# Substitutions in a minibinder against a Klebsiella diguanylate cyclase

The target was a diguanylate cyclase from Klebsiella.

Target sequence: MSKLLCDIDHFKRINDKYGHFQGDLVIQYVAGVLQDQVRRDDIVARTGGEEFALLLSDVGQQQAQLIAKRTRQTIINPGDVSSRVKLPESVTISIGLATTEDPKTV

Starting binder sequence: MSVLNKIIILRKERKKQGDIILAAVAGILFILLGEKLSDKEVDKLLKKVEKITDKKEKIKMFNEIVELMKENGIWFLGGKNFKNLLKNLQ

In silico complex, binder last:
Amino acid sequence: MSKLLCDIDHFKRINDKYGHFQGDLVIQYVAGVLQDQVRRDDIVARTGGEEFALLLSDVGQQQAQLIAKRTRQTIINPGDVSSRVKLPESVTISIGLATTEDPKTV
Amino acid sequence: MSVLNKIIILRKERKKQGDIILAAVAGILFILLGEKLSDKEVDKLLKKVEKITDKKEKIKMFNEIVELMKENGIWFLGGKNFKNLLKNLQ
Repeated sequence: MSKLLCDIDHFKRINDKYGHFQGDLVIQYVAGVLQDQVRRDDIVARTGGEEFALLLSDVGQQQAQLIAKRTRQTIINPGDVSSRVKLPESVTISIGLATTEDPKTV
Repeated sequence: MSVLNKIIILRKERKKQGDIILAAVAGILFILLGEKLSDKEVDKLLKKVEKITDKKEKIKMFNEIVELMKENGIWFLGGKNFKNLLKNLQ
């Protein structure tokens, strides 16, 4: 089981430059990408104004690192991910990773 | 046994049993652990959860955990099973 701790880089500057409405669009964009990265039994939660946590069930450290890398890349360059949310500028996120192996206790 | 390992075991067991309510509770406790709640606080909740067998008590516990999330400024955003549970839980 793995946890990803995500924070939107420079979010205060985005709010200061473009206003809170544009900041909210950035939050919605990031949340949407994060929701696309998780499976049925995974969890995405907003834990702060610009902070998110993902619970990845049945995911080990190596797979979690790959998911984190892909998530960062998708945030920067979404491809075919929603074009209806126009962002004021490119967005990046920082991701911390914590993995716990399944216990073998009886 | 660590509180973290207790959460993992509980979630795995409840998922295997098809207990979506208590599996959701365990998932939320995993997110709260170490960030918003201490090991001791989470362990106390786990002891309550382990005793629950009645559906009304499962729903009550889930509502308590959702309220605890709100008190700690946490909003559940995703997980298809958990979104449906939040909308339709009685």

All structures and binding effects described here were predicted by computation, and none was measured experimentally.

## 1. A24I + K83H

The double mutant A24I + K83H outperformed the starting design in silico. In binder helix 2, A24 had made no consistent contact, whereas the larger I24 reached target D41 and I43. In helix 5, H83 lost the marginal contact of K83 with target Q35. Elsewhere, binder I20 settled against target R40 and D41, and the binder G78 backbone gained a hydrogen bond to Q35.

Added packing at position 24 was the likelier explanation, although neither substitution was tested alone. This mutant became the parent, the design on which further mutants were built and against which they were compared.

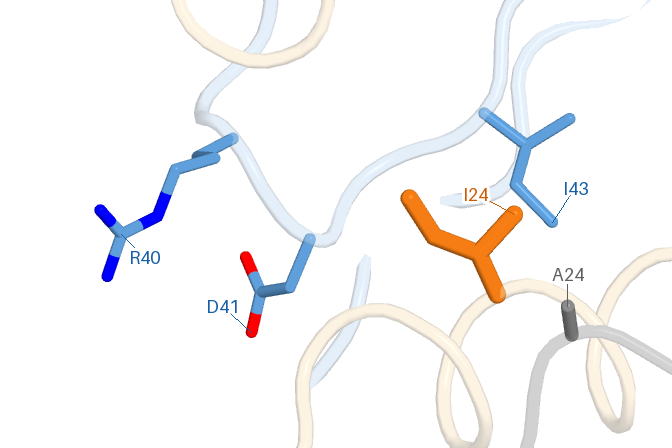
A24I beside target R40, D41 and I43, with the old side chain in gray, the new one in orange and target residues in blue. These views use one predicted model apiece and draw its polar contacts as dashes; the text counts only contacts that most of the models share.

## 2. K15E + I24R

K15E + I24R was strongly disfavored by the calculation and was dropped. In the parent, K15 of helix 1 formed salt bridges with target D41 and D58, despite lying near the positive target R39. The mutant could not be placed reliably on the target. Glutamate may have repelled the acidic pair, and arginine may have fitted poorly where I24 had met target I43.

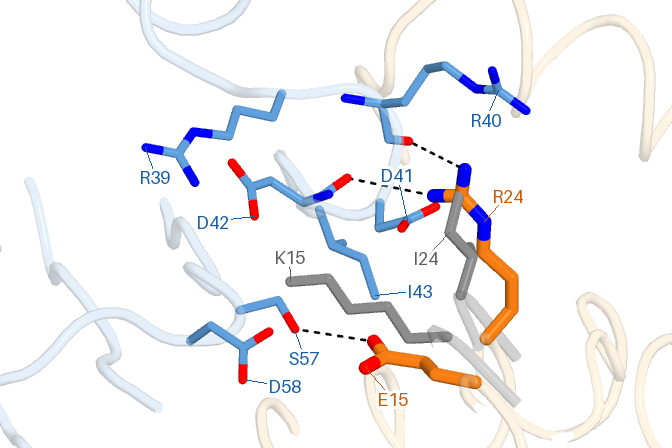
K15E and I24R among target R39 to I43, S57 and D58.

## 3. G27M + N81E

The modelled interaction became much weaker with G27M + N81E, so the parent was kept. Binder G27, in helix 2, had only grazed target I43 and L55, while loop residue N81 rested on target R40. No dependable structure emerged for the mutant complex. Methionine might have crowded a space suited to glycine, but an effect of N81E could not be excluded.

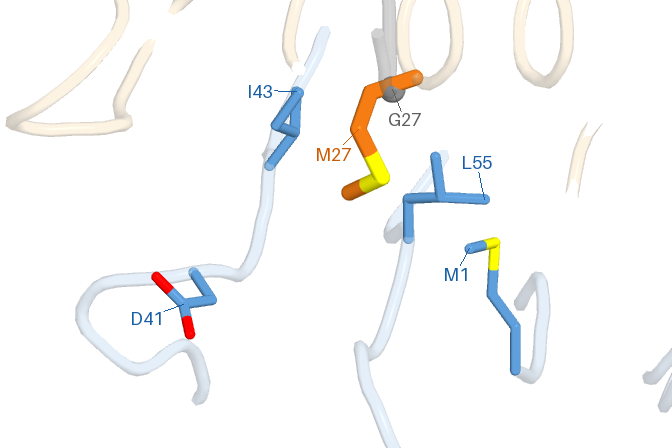
G27M with target M1, D41, I43 and L55.

## 4. F30Y

F30Y left predicted binding essentially unchanged and was not adopted. In helix 2, tyrosine preserved the contacts of phenylalanine with target M1 and L55, adding packing against target K3 and a hydrogen bond to T100. A polar group must give up water to bond across an interface, which may explain why the new bond brought no clear benefit.

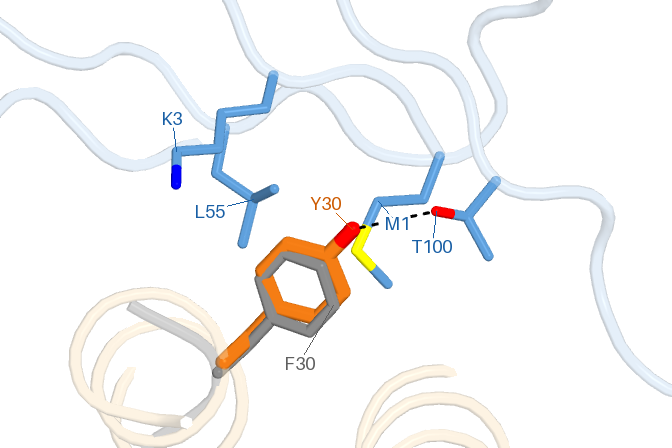
F30Y with target M1, K3, L55 and T100.

## 5. K15T

K15T was predicted to destabilize the complex severely and was set aside. The lysine had lain against target D41 and S57 and paired its charge with D41 and D58, while the mutant's binding geometry was uncertain. This single substitution isolated position 15, suggesting that a short, neutral side chain could not replace a long, positive one at this acidic patch.

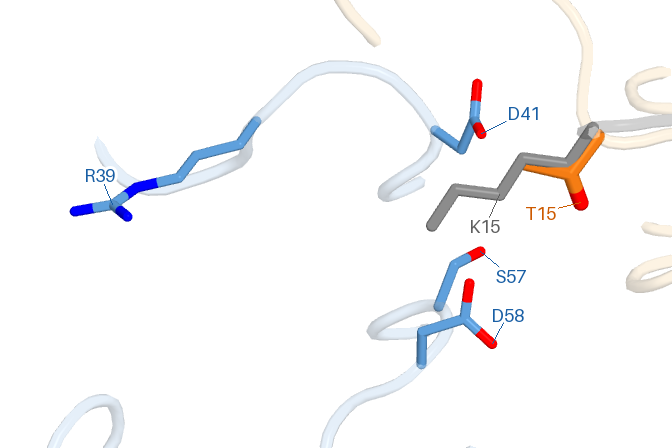
K15T near target R39, D41, S57 and D58.

## 6. N5E

The calculation was indifferent to N5E, and the parent remained. Asparagine and glutamate both leaned on target P103 from helix 1. A proline side chain offers neither a charge nor a hydrogen-bonding partner, so the added carboxylate probably had little to gain.

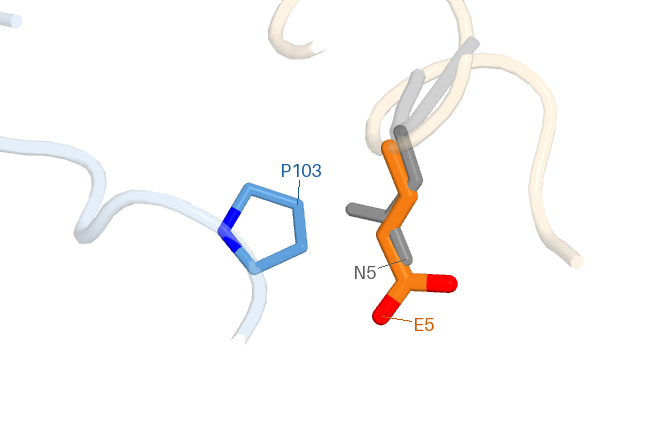
N5E beside target P103.

## 7. I28M

The I28M mutant was expected to be a stronger binder and became the new parent. Both before and after the substitution, this helix 2 residue made only glancing contact with target I43, so the contacts did not explain the gain. Flexible, unbranched methionine might have eased packing within the binder.

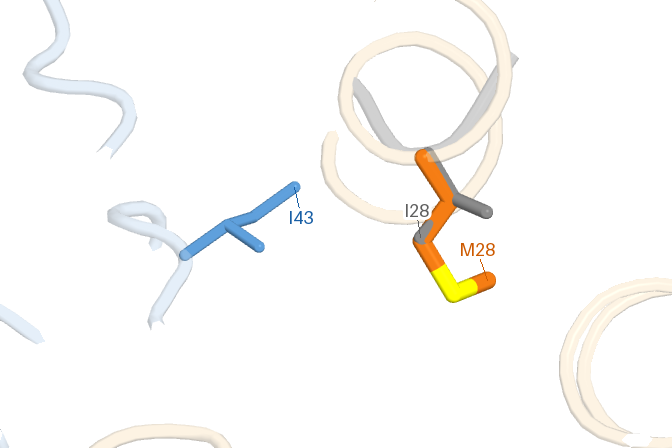
I28M near target I43.

## 8. K15Y + F82Y

K15Y + F82Y underperformed in silico and was not retained. Y15 still touched target D41 but lacked the salt bridges to D41 and D58. In helix 5, Y82 lost the slight contact of F82 with target R40. Binder I24 also came away from target D41 and I43, and binder G78 lost its hydrogen bond to target Q35. The missing positive charge was a plausible cause, though F82Y may have contributed.

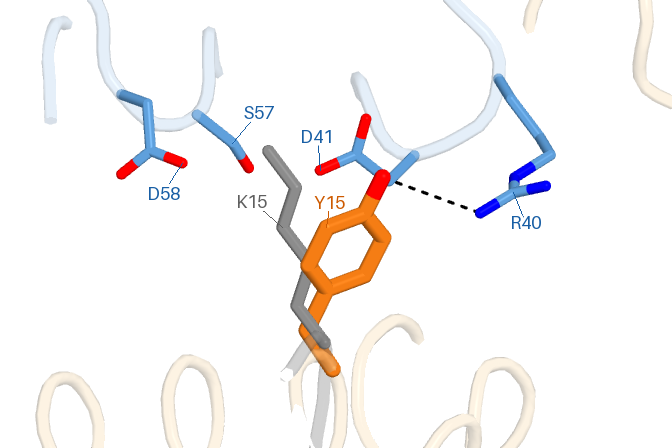
K15Y with target R40, D41, S57 and D58.

## 9. I9V + K12Q

With I9V + K12Q, the modelled interaction stayed about as strong, and the parent was unchanged. In helix 1, the smaller V9 still reached target P103. Q12 replaced the salt bridge from K12 to target D102 with a hydrogen bond and packing. Each position kept its partner, which probably explained the tolerance.

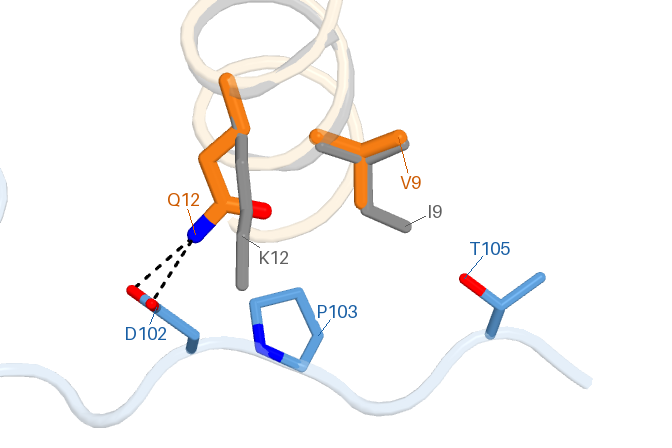
I9V and K12Q with target D102, P103 and T105.

## 10. I8N + K15N

The calculation disfavored I8N + K15N, and neither substitution was kept. In helix 1, I8 had spanned target M1, T100, D102 and P103, but N8 retained only M1. N15 stayed against target D41 without the lysine's salt bridges. Nonpolar packing and charge pairing were thus lost together, and their costs could not be separated.

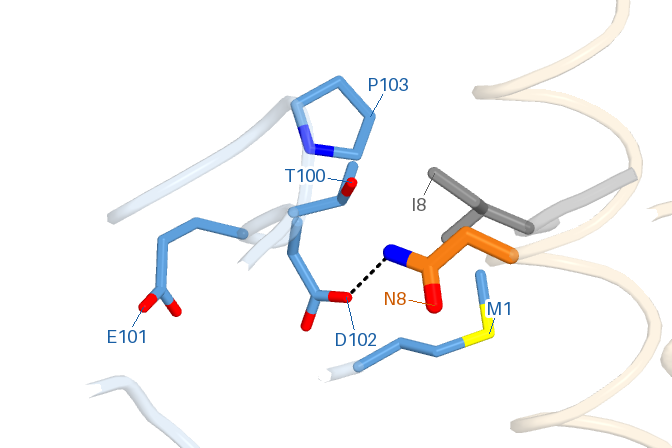
I8N with target M1 and T100 to P103.

## 11. L77S + L85N

L77S + L85N was expected to be a far weaker binder and was discarded. In the parent's loop, L77 nestled against target Q35, V44, A45 and F52, with its backbone hydrogen-bonded to Q35 and V44. L85, in helix 5, lay on target R40. The mutant had no reliably predicted binding mode. Exchanging both leucines for small polar residues probably removed packing that held this region in place.

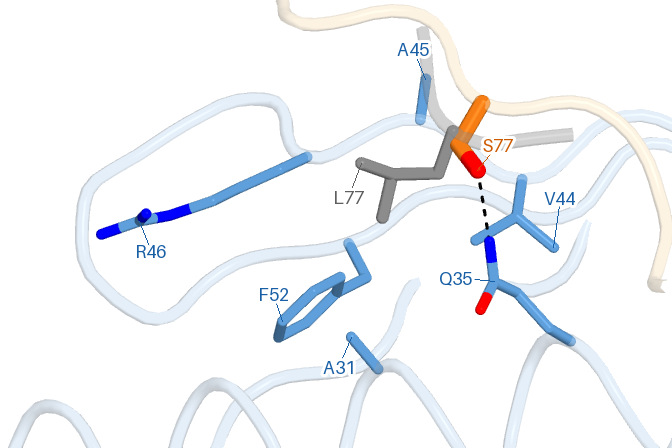
L77S with target A31, Q35, V44, A45, R46 and F52.

## 12. R11I

R11I was predicted to stabilize the complex and was carried forward. In helix 1, R11 had touched target L55 and formed hydrogen bonds with target S57 and the D41 backbone. I11 instead packed against target M1. Binder K15 gained a hydrogen bond to S57, while binder I31 lost contact with target I43.

Arginine's polar bonds may not have repaid the cost of confining a flexible, charged side chain near K15. Isoleucine would avoid that cost and leave S57 available to the lysine.

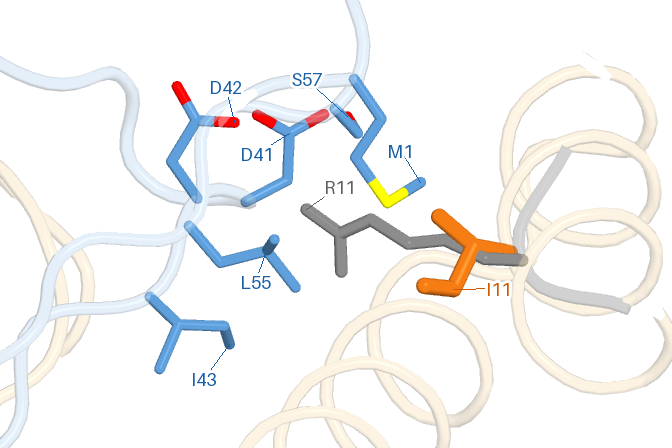
R11I with target M1, D41 to I43, L55 and S57.

## 13. W75Q + G79W

W75Q + G79W performed much like the parent in silico and was not adopted. In the loop, Q75 kept the backbone hydrogen bond to target R46 but lost tryptophan's packing there. G79 had skimmed target Q35 and several residues from V38 to V44, whereas W79 found no lasting partner.

Binder F76 left target I43, and binder G78 lost its bonds to target Q35 and V44. Meanwhile, binder M28, L77 and N81 gained contacts with target I43, R46 and R39, respectively. These changes may have offset one another.

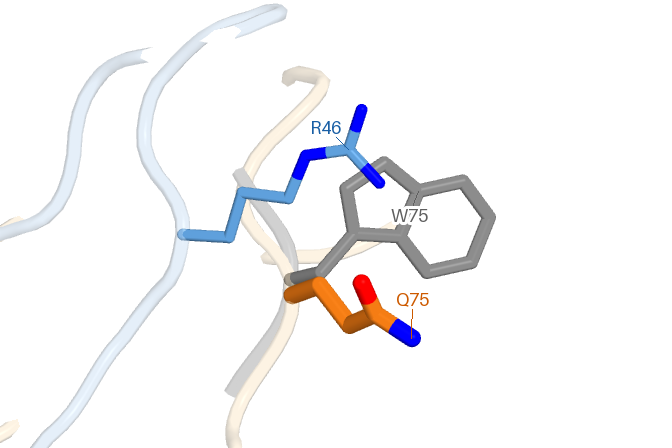
W75Q beside target R46.

## 14. I11E + I74V

I11E + I74V weakened the modelled interaction, so the parent stood. E11 kept the contact with target M1 and hydrogen-bonded to S57, but brought a negative charge near target D58. In the loop, V74 met target T47 as I74 had. Binder F30 gained contacts with target S2, K3 and A98, while binder N5, I8 and I9 all lost target P103. Charge repulsion may have shifted helix 1, although I11E was not tested alone.

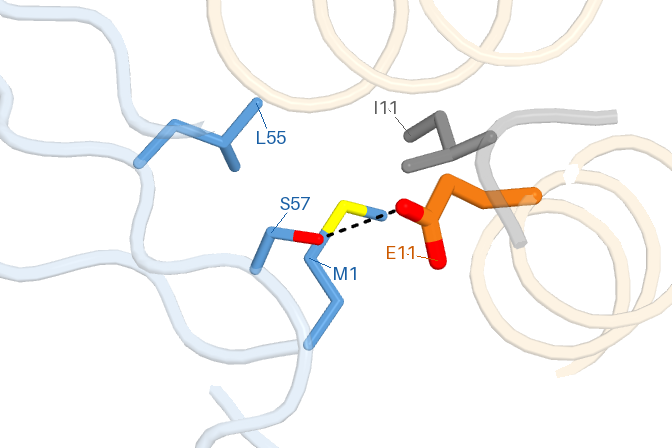
I11E with target M1, L55 and S57.

## 15. L4E + F30Y

L4E + F30Y was favored by the calculation, and both substitutions entered the parent. In helix 1, L4 had no persistent contact, and E4 only brushed target T100. Y30 lay against target M1 and L55, as F30 had. Binder I31 regained target I43, while binder I11 lost M1.

These small changes offered no clear explanation. F30Y alone had been neutral in mutant 4, but on a different parent, so the gain could not be assigned to L4E.

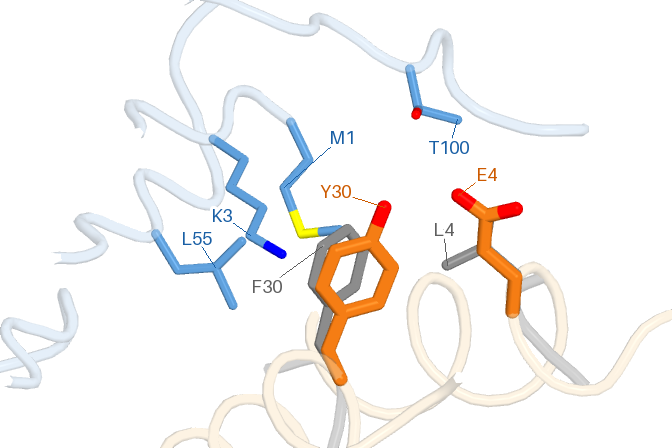
L4E and F30Y with target M1, K3, L55 and T100.

## 16. L77I + F82L

L77I + F82L was neither favored nor disfavored by the calculation and was not kept. I77 preserved the backbone bonds to target Q35 and V44 and the packing against V44 and F52, trading packing at Q35 for A45. L82 engaged target R40 more fully than F82 had, and binder G79 gained a backbone bond to target D42. A similarly sized aliphatic residue apparently sufficed at position 77.

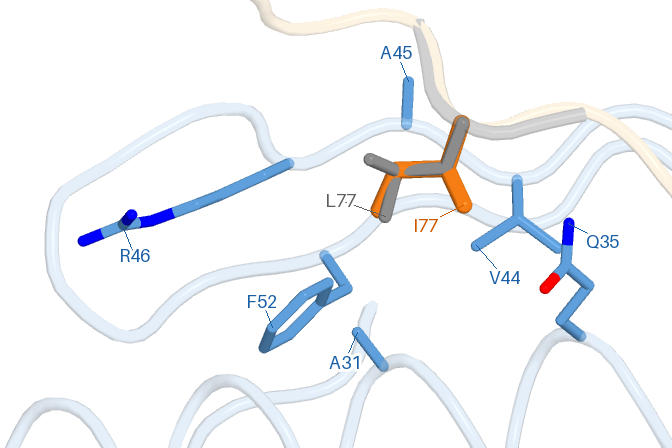
L77I with target A31, Q35, V44, A45, R46 and F52.

## 17. I24Y

I24Y underperformed the parent by a wide margin in silico and was dropped. Tyrosine retained the contacts with target D41 and I43 and added a hydrogen bond to the R40 backbone. Binder I20, I31 and L77 lost packing against target D41, I43 and Q35, respectively, while binder I11, K15 and L77 gained it against target M1, S57 and A45. The bulky ring probably disturbed the seating of helix 2.

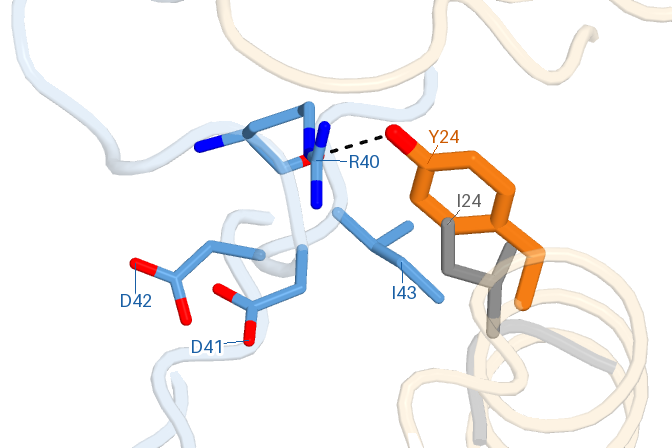
I24Y beside target R40 to I43.

## 18. K15Y

K15Y alone was predicted to destabilize the complex greatly, and the parent was retained. Tyrosine still rested on target D41, but the salt bridges to D41 and D58 and the hydrogen bond to S57 disappeared. Together with the glutamate, threonine and asparagine mutants, this suggested that packing at position 15 could not make up for the positive charge.

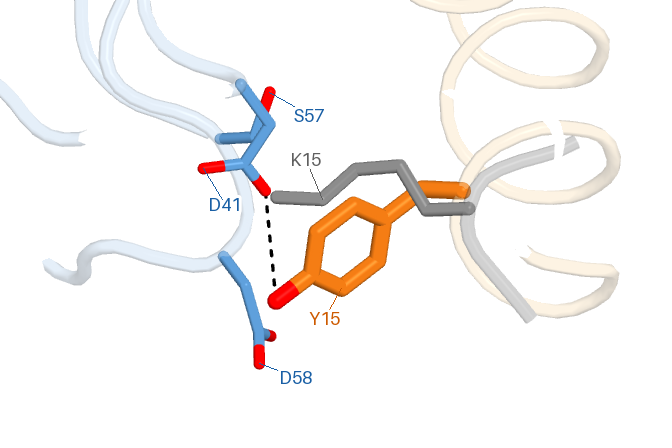
K15Y with target D41, S57 and D58.

## The final design and what the target favors

The best design was mutant 15, which carried L4E + R11I + A24I + I28M + F30Y + K83H. It was expected to be a far stronger binder than the starting design, and its interface was predicted with confidence.

Final binder sequence: MSVENKIIILIKERKKQGDIILAIVAGMLYILLGEKLSDKEVDKLLKKVEKITDKKEKIKMFNEIVELMKENGIWFLGGKNFHNLLKNLQ

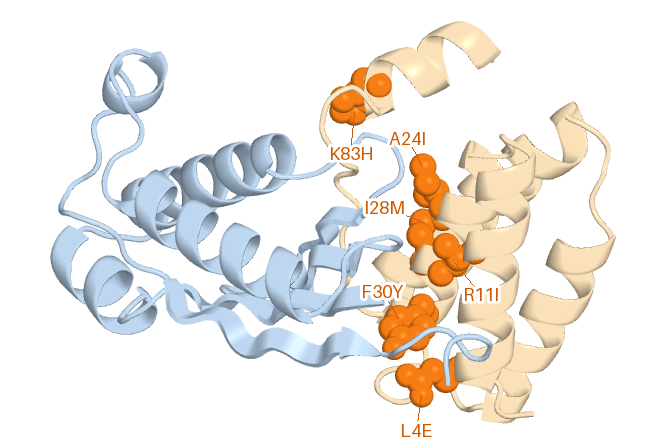
The final complex, with the target in pale blue, the binder in pale orange and side chains that differ from the start as orange spheres.

The predictions most clearly favored lysine at binder position 15, facing target D41, S57 and D58. Nearby, they preferred nonpolar isoleucine to arginine at position 11. Helix 1 also covered target M1, T100 and P103 through I8 and paired with target D102 through K12, while tolerating the substitutions tried at positions 5, 9 and 12.

In helix 2, the favored designs placed a medium-sized aliphatic residue at position 24 against target D41 and I43, and an aromatic ring at position 30 against target M1 and L55. Methionine was preferred at position 28 for reasons that remained unclear. The binder loop from positions 74 to 80 supplied backbone hydrogen bonds to target Q35, V44 and R46, with leucine or isoleucine at position 77 covering V44 and F52.

The calculations argued against replacing binder K15 or placing tyrosine at position 24. Less certainly, because the evidence came from double mutants, they disfavored arginine at 24, glutamate at 11, methionine at 27 and small polar residues at 8, 77 and 85. Across the series, complementary charge and side-chain fit were better guides to predicted binding than added hydrogen bonds.